An isoleucine in a loop between two helical stretches marks this site on the Type II toxin-antitoxin system HicA family toxin from Methanoculleus. The binder is a nanobody, numbered sequentially along its chain. All structures and binding effects here are computed estimates and would need confirming by experiment.

Target sequence: MSRRPVVSGFKVIKYLESLGYTCLRQTGSHVRMVTQNGDEKFHVVVPLHNELRVGTLYSILDEVSKATGIPRNELIDAIR

Starting nanobody: EVQLLESGGGEVQPGGSLRLSCAASGFTVSNYPMSWYRQAPGKQREWVSVILPNGITAYAESVKGRFTISRDNAKNTLYLQMSSLRAEDTAVYYCVRTDKIREGGISYNKKYWGQGTLVTVKP

Structure prediction before any mutation:
Amino acid sequence: MSRRPVVSGFKVIKYLESLGYTCLRQTGSHVRMVTQNGDEKFHVVVPLHNELRVGTLYSILDEVSKATGIPRNELIDAIR
Amino acid sequence: EVQLLESGGGEVQPGGSLRLSCAASGFTVSNYPMSWYRQAPGKQREWVSVILPNGITAYAESVKGRFTISRDNAKNTLYLQMSSLRAEDTAVYYCVRTDKIREGGISYNKKYWGQGTLVTVKP
């Protein structure tokens, strides 16, 4: 059994919604998500692919980590 | 100046409960992601829980169902209610504020740490 998760753009979007992100707009196959923490808004773009490349997933989750203070490894574990 | 002061640590038997507090000054706790971290002897600091400005909470898997993070905005205080405590929960617990900082086009997180409060769960 592979230990690398198959993570879709849809699964990432649903997880980000659970953290308070909302969809601002979609342009083609990309969804811009936004949340507000304090005085600052945080944006991230999620591609609507059936399987995200691991580098893309990690880059998205790095931005989410900056916005939420949740370490990236915990975010990865939560999506799996 | 940002200050974070933890209290409420102590000794407890397995299965017991404690409530930790973090009195904050110099900022409003509801405006930032506020976290608890812990560090057991000989181990690296590990994340325990966060409460976001919007009130959403998240927990490390090892504490889900046993710990509850909360805040009292009127008292500007963060809490961690711990129950069903186990020996492996023995650690110094830290209150942490996380900021996003932008400097010269570079963005990073800065963390403000309290001094910690010791929780000891007897064997």

That isoleucine, target I70, meets W47 and V50 of the binder. Binder P33 and L52 rest on target T68, binder I56 lies against target L19, and CDR3 reaches target F42 and K66. Each step makes a mutation in the parent sequence, meaning the best nanobody so far, and is judged against it.

## Step 1: A58V

Binder A58, in CDR2, only grazes target I70. Valine is predicted to be advantageous, and A58V joins the parent sequence. V58 sits properly against the isoleucine, probably because its extra methyl groups fill space that alanine leaves empty.

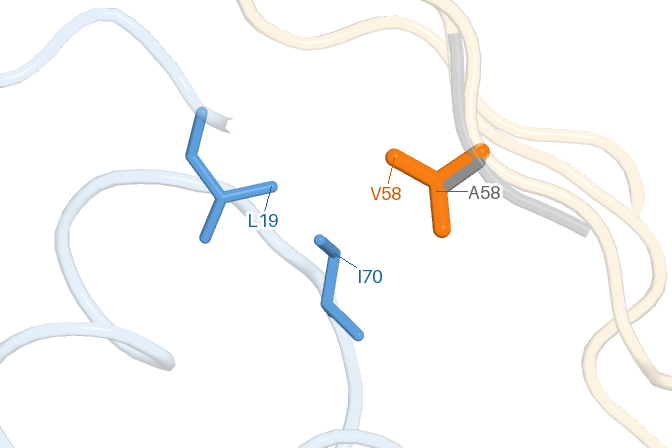
A58V beside target L19 and I70, with the old side chain in gray, the new one in orange and target residues in blue. Only one of the repeated predictions is pictured each time, with dashes for its possible hydrogen bonds; the text follows the consensus of the predictions, so the two can differ.

## Step 2: I56Q

Binder I56, also in CDR2, makes a nonpolar contact with target L19. The glutamine variant is predicted to bind worse and is dropped. Q56 merely brushes target S18 and L19, and binder N54 and N109 lose their hydrogen bonds to the target backbone. CDR1 gains contacts with target N37 and G38, but these apparently cannot make up for the lost hydrophobic packing.

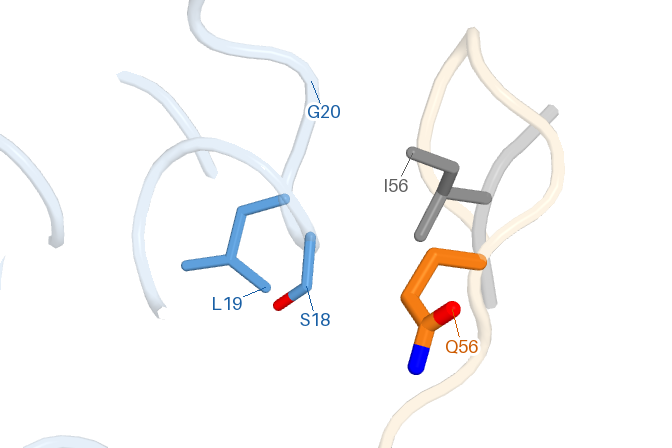
I56Q with target S18, L19 and G20.

## Step 3: V50Q

V50 in the binder's CDR2 leans on target I70. Glutamine is strongly disfavored by the calculation, so valine stays. Q50 contacts target G69 and I70 and hydrogen-bonds to the backbone of target T68, while contacts with target L19 and K66 are lost elsewhere. Fitting a longer, polar side chain here may displace the rest of the interface.

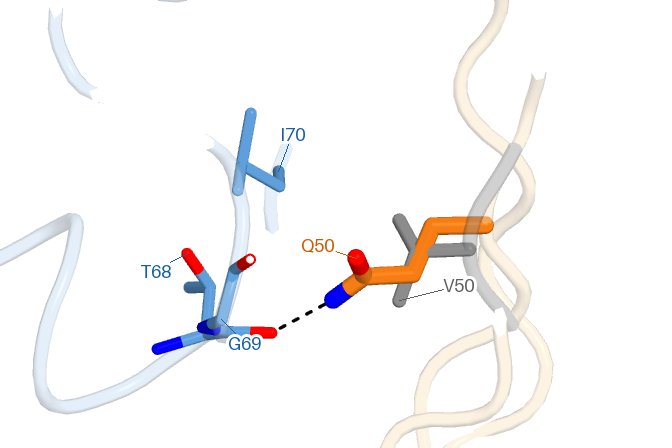
V50Q with target T68, G69 and I70.

## Step 4: N31G

Binder N31, in CDR1, lies against target G38. Removing its side chain is predicted to be tolerated, without benefit, and the parent sequence is unchanged. G31 only skims target N37 and G38, which suggests that the asparagine contact contributes little.

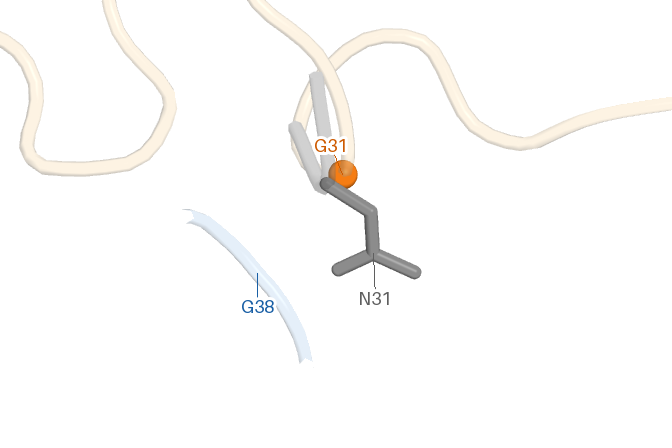
N31G next to target G38.

## Step 5: K100M

Binder K100, in CDR3, lies along target F42 and K66 and forms a salt bridge with target E63. Methionine is expected to leave affinity about the same and is not adopted. M100 gives up the salt bridge, keeps the other contacts and adds target A67. Nonpolar packing may matter more here than charge.

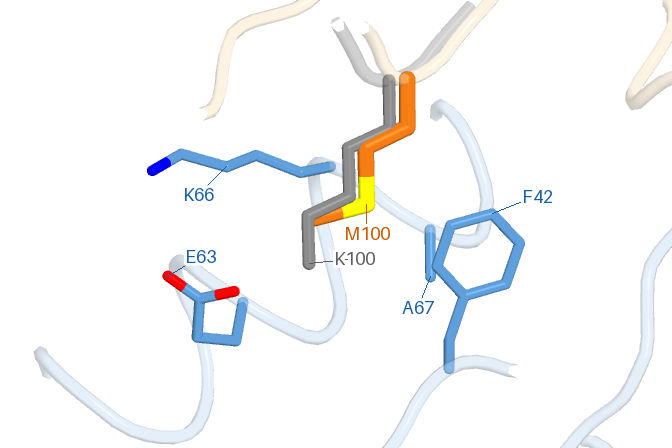
K100M among target F42, E63, K66 and A67.

## Step 6: Y108K

Y108 in the binder's CDR3 has only a glancing contact with target K66. The calculation is indifferent to lysine, and tyrosine remains. K108 has no stable partner on the target, consistent with a peripheral position. The hydrogen bond from binder N109 to the backbone of target K66 also disappears, at no evident cost.

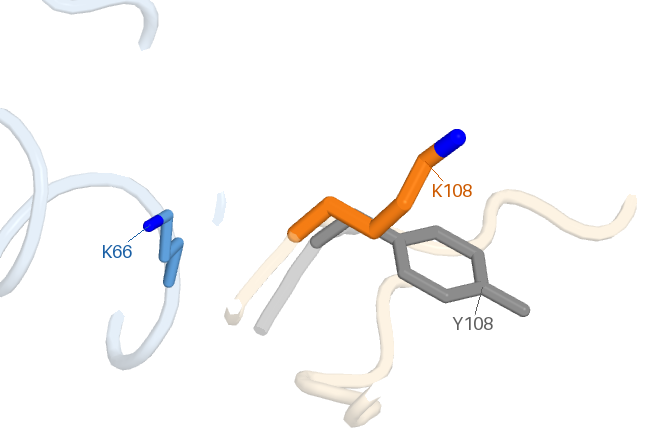
Y108K near target K66.

## Step 7: L52Y

Binder L52, in CDR2, spans target L19 and T68. Tyrosine is predicted to be severely damaging and is rejected. The variant cannot be placed reliably on the target, so its contacts are unknown. A plausible inference is that the rigid ring does not fit the space leucine occupies.

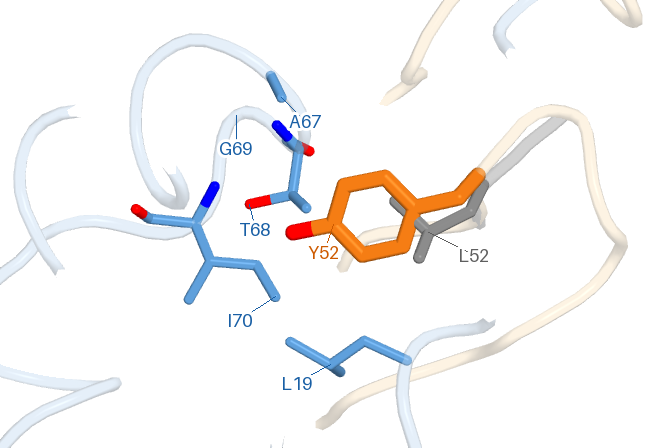
L52Y laid onto the pose of the parent sequence, with target L19, A67, T68, G69 and I70.

## Step 8: N31P

This mutation returns to binder N31 and its contact with target G38. Proline is expected to reduce affinity, so asparagine is retained. P31 makes a main-chain hydrogen bond with target G38, but binder N54, K100 and N109 lose contacts with target L19 or K66. Since glycine is tolerated, the likelier trouble is proline's restriction of the backbone rather than loss of the amide.

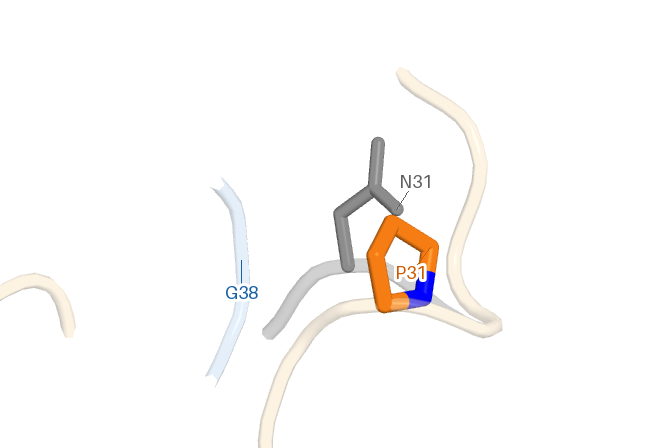
N31P next to target G38.

## Step 9: P33Q

P33 in the binder's CDR1 rests on target T68. With glutamine there, the nanobody is predicted to bind far worse, and the mutation is discarded. No dependable model of the complex emerges to explain this. The compact proline ring may both fit the surface and hold CDR1 in shape.

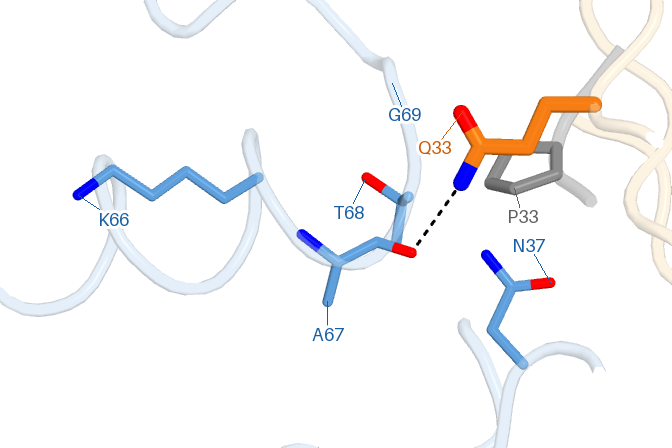
P33Q with target N37, K66, A67, T68 and G69.

## Step 10: K100Q

Binder K100 still touches target F42 and K66 and pairs with target E63. Glutamine is predicted to be tolerated but no better, leaving lysine in place. Q100 keeps the packing without the salt bridge. As with methionine, a long side chain seems sufficient even when it is uncharged.

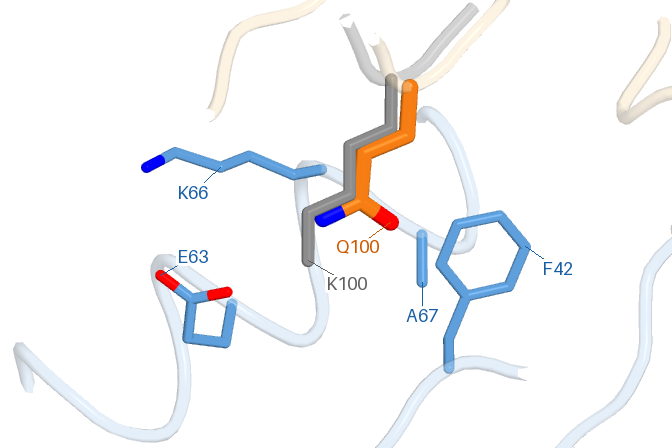
K100Q among target F42, E63, K66 and A67.

## Step 11: S107R

Binder S107, in CDR3, sits against target K66 and hydrogen-bonds to it through its own backbone. The calculation disfavors arginine, and serine is kept. R107 hardly meets the lysine, and both the binder K100 salt bridge and the binder N54 hydrogen bond are lost. A bulky positive side chain is probably a poor neighbor for a positive target residue.

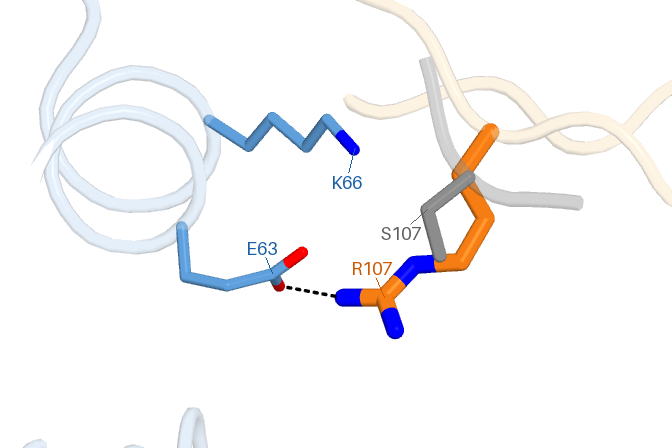
S107R with target E63 and K66.

## Step 12: I56N

Asparagine now replaces binder I56, the hydrophobic partner of target L19. The mutation is predicted to be damaging and is not carried forward. N56 hydrogen-bonds to the backbone of target S18 but no longer covers target L19; binder P53 and N54 lose contacts while CDR1 gains some. Together with I56Q, this suggests that polar interactions are a poor substitute for covering the leucine.

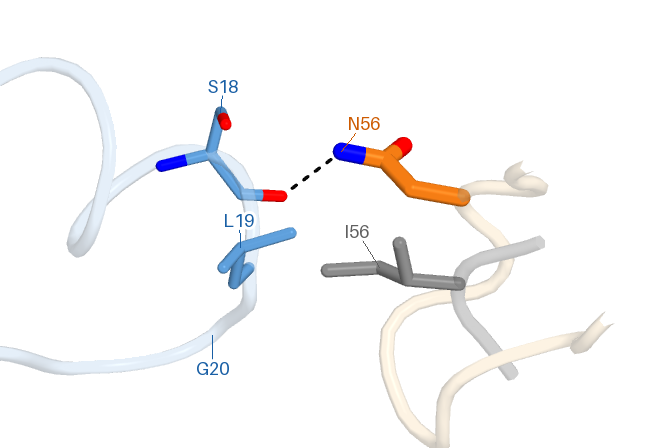
I56N with target S18, L19 and G20.

## Step 13: R102H

Binder R102, in CDR3, makes no lasting contact with the target. Predicted binding is essentially unchanged with histidine, and the parent sequence stands. H102 does not engage the target either, which probably explains the lack of effect.

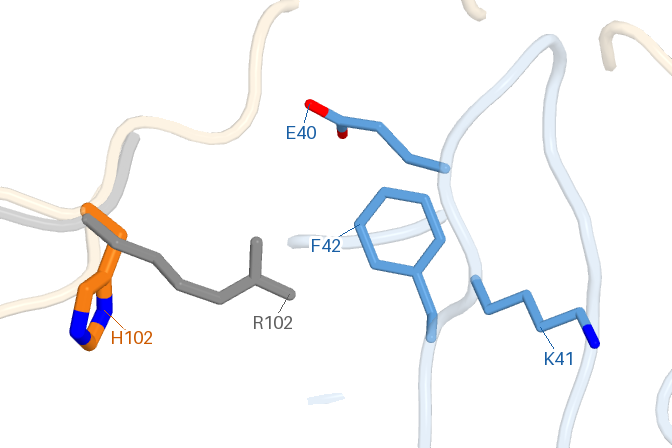
R102H with target E40, K41 and F42.

## Step 14: V58Y

Binder V58, introduced in step 1, sits against target I70. Tyrosine is expected to reduce affinity sharply, so valine remains. Y58 keeps that contact, reaches target L19 and hydrogen-bonds to target S18, while binder S107 loses its packing against target K66. These contacts do not explain so large a penalty. With valine ahead of both alanine and tyrosine, the position may have a narrow size optimum.

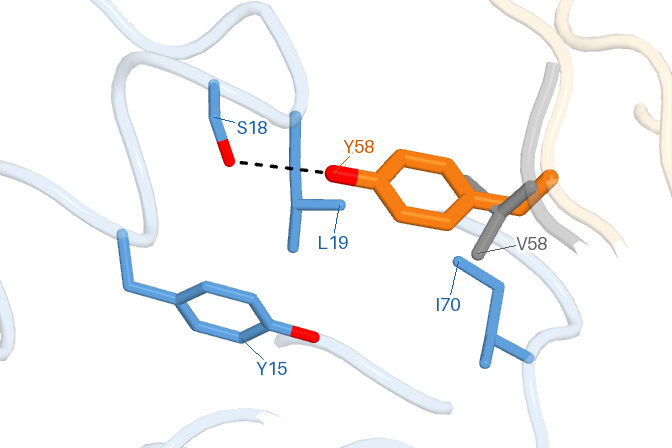
V58Y with target Y15, S18, L19 and I70.

## Step 15: L52W

Tryptophan takes the place of binder L52, which touches target L19 and T68. It is heavily disfavored by the calculation and is set aside. As with tyrosine, no trustworthy bound arrangement is found. Both results point to limited room for a large aromatic group.

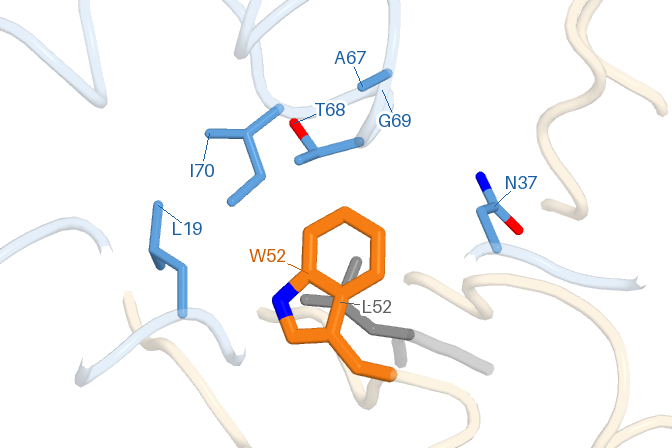
L52W laid onto the pose of the parent sequence, with target L19, N37, A67, T68, G69 and I70.

## Step 16: P33I

Binder P33, in contact with target T68, becomes isoleucine. This variant is predicted to bind worse, though less drastically than P33Q, and proline stays. I33 still meets target T68, but the binder loses its N54 hydrogen bond, its K100 salt bridge and its T98 contact with target G69. A nonpolar replacement seems to preserve the local contact without reproducing proline's shape.

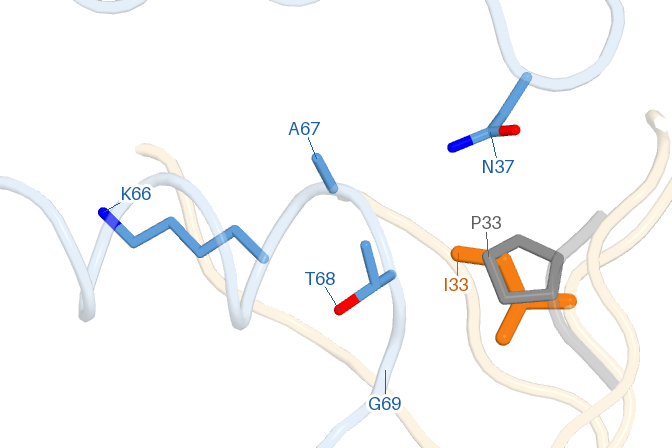
P33I with target N37, K66, A67, T68 and G69.

## Step 17: N109A

Binder N109, in CDR3, touches target K66 and hydrogen-bonds to its backbone. Alanine is expected to enhance affinity, and N109A enters the parent sequence. A109 stays against the lysine without the hydrogen bond, and binder S107 loses its packing there while remaining hydrogen-bonded. The contacts give no clear reason for the gain; perhaps a methyl group fits more easily than an amide that must shed water.

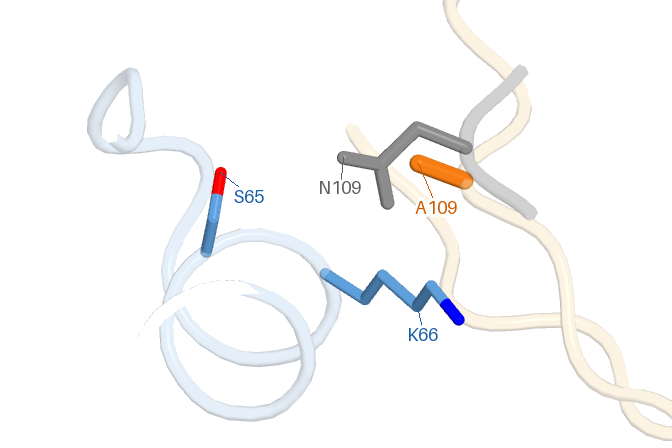
N109A with target S65 and K66.

## The resulting design

The best design overall is A58V+N109A, which is predicted to bind far better than the starting nanobody.

Final sequence: EVQLLESGGGEVQPGGSLRLSCAASGFTVSNYPMSWYRQAPGKQREWVSVILPNGITVYAESVKGRFTISRDNAKNTLYLQMSSLRAEDTAVYYCVRTDKIREGGISYAKKYWGQGTLVTVKP

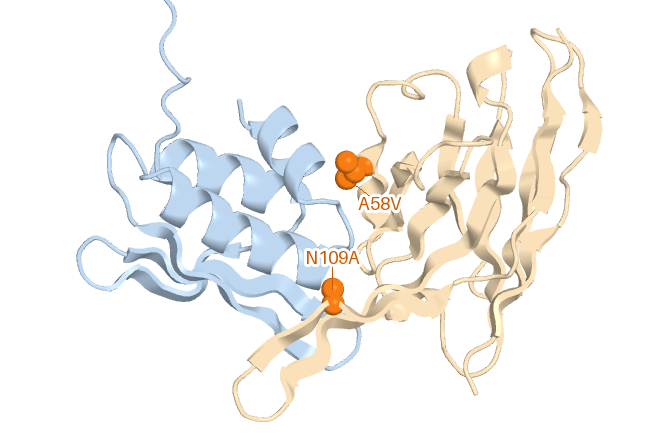
The whole final complex, with the target in pale blue, the binder in pale orange and the side chains of A58V+N109A as orange spheres.

The predictions favor closely fitted nonpolar side chains over target L19, T68 and I70. On the binder, that means proline at 33, valine at 50 and 58, leucine at 52 and isoleucine at 56. Framework W47 also covers target I70, P71 and E74, although no step tests it.

Around target K66, the calculation prefers small binder residues, serine at 107 and alanine at 109. Binder position 100 accepts lysine, methionine or glutamine against target F42, so its salt bridge appears optional. Binder positions 102 and 108 tolerate the mutations tried, and 31 tolerates glycine.

The predictions argue against giving the binder large aromatics at 52 or 58, amide side chains at 33, 50 or 56, isoleucine at 33, proline at 31 or arginine at 107. On this surface they favor a hydrophobic side chain of fitting size over one that offers an extra hydrogen bond.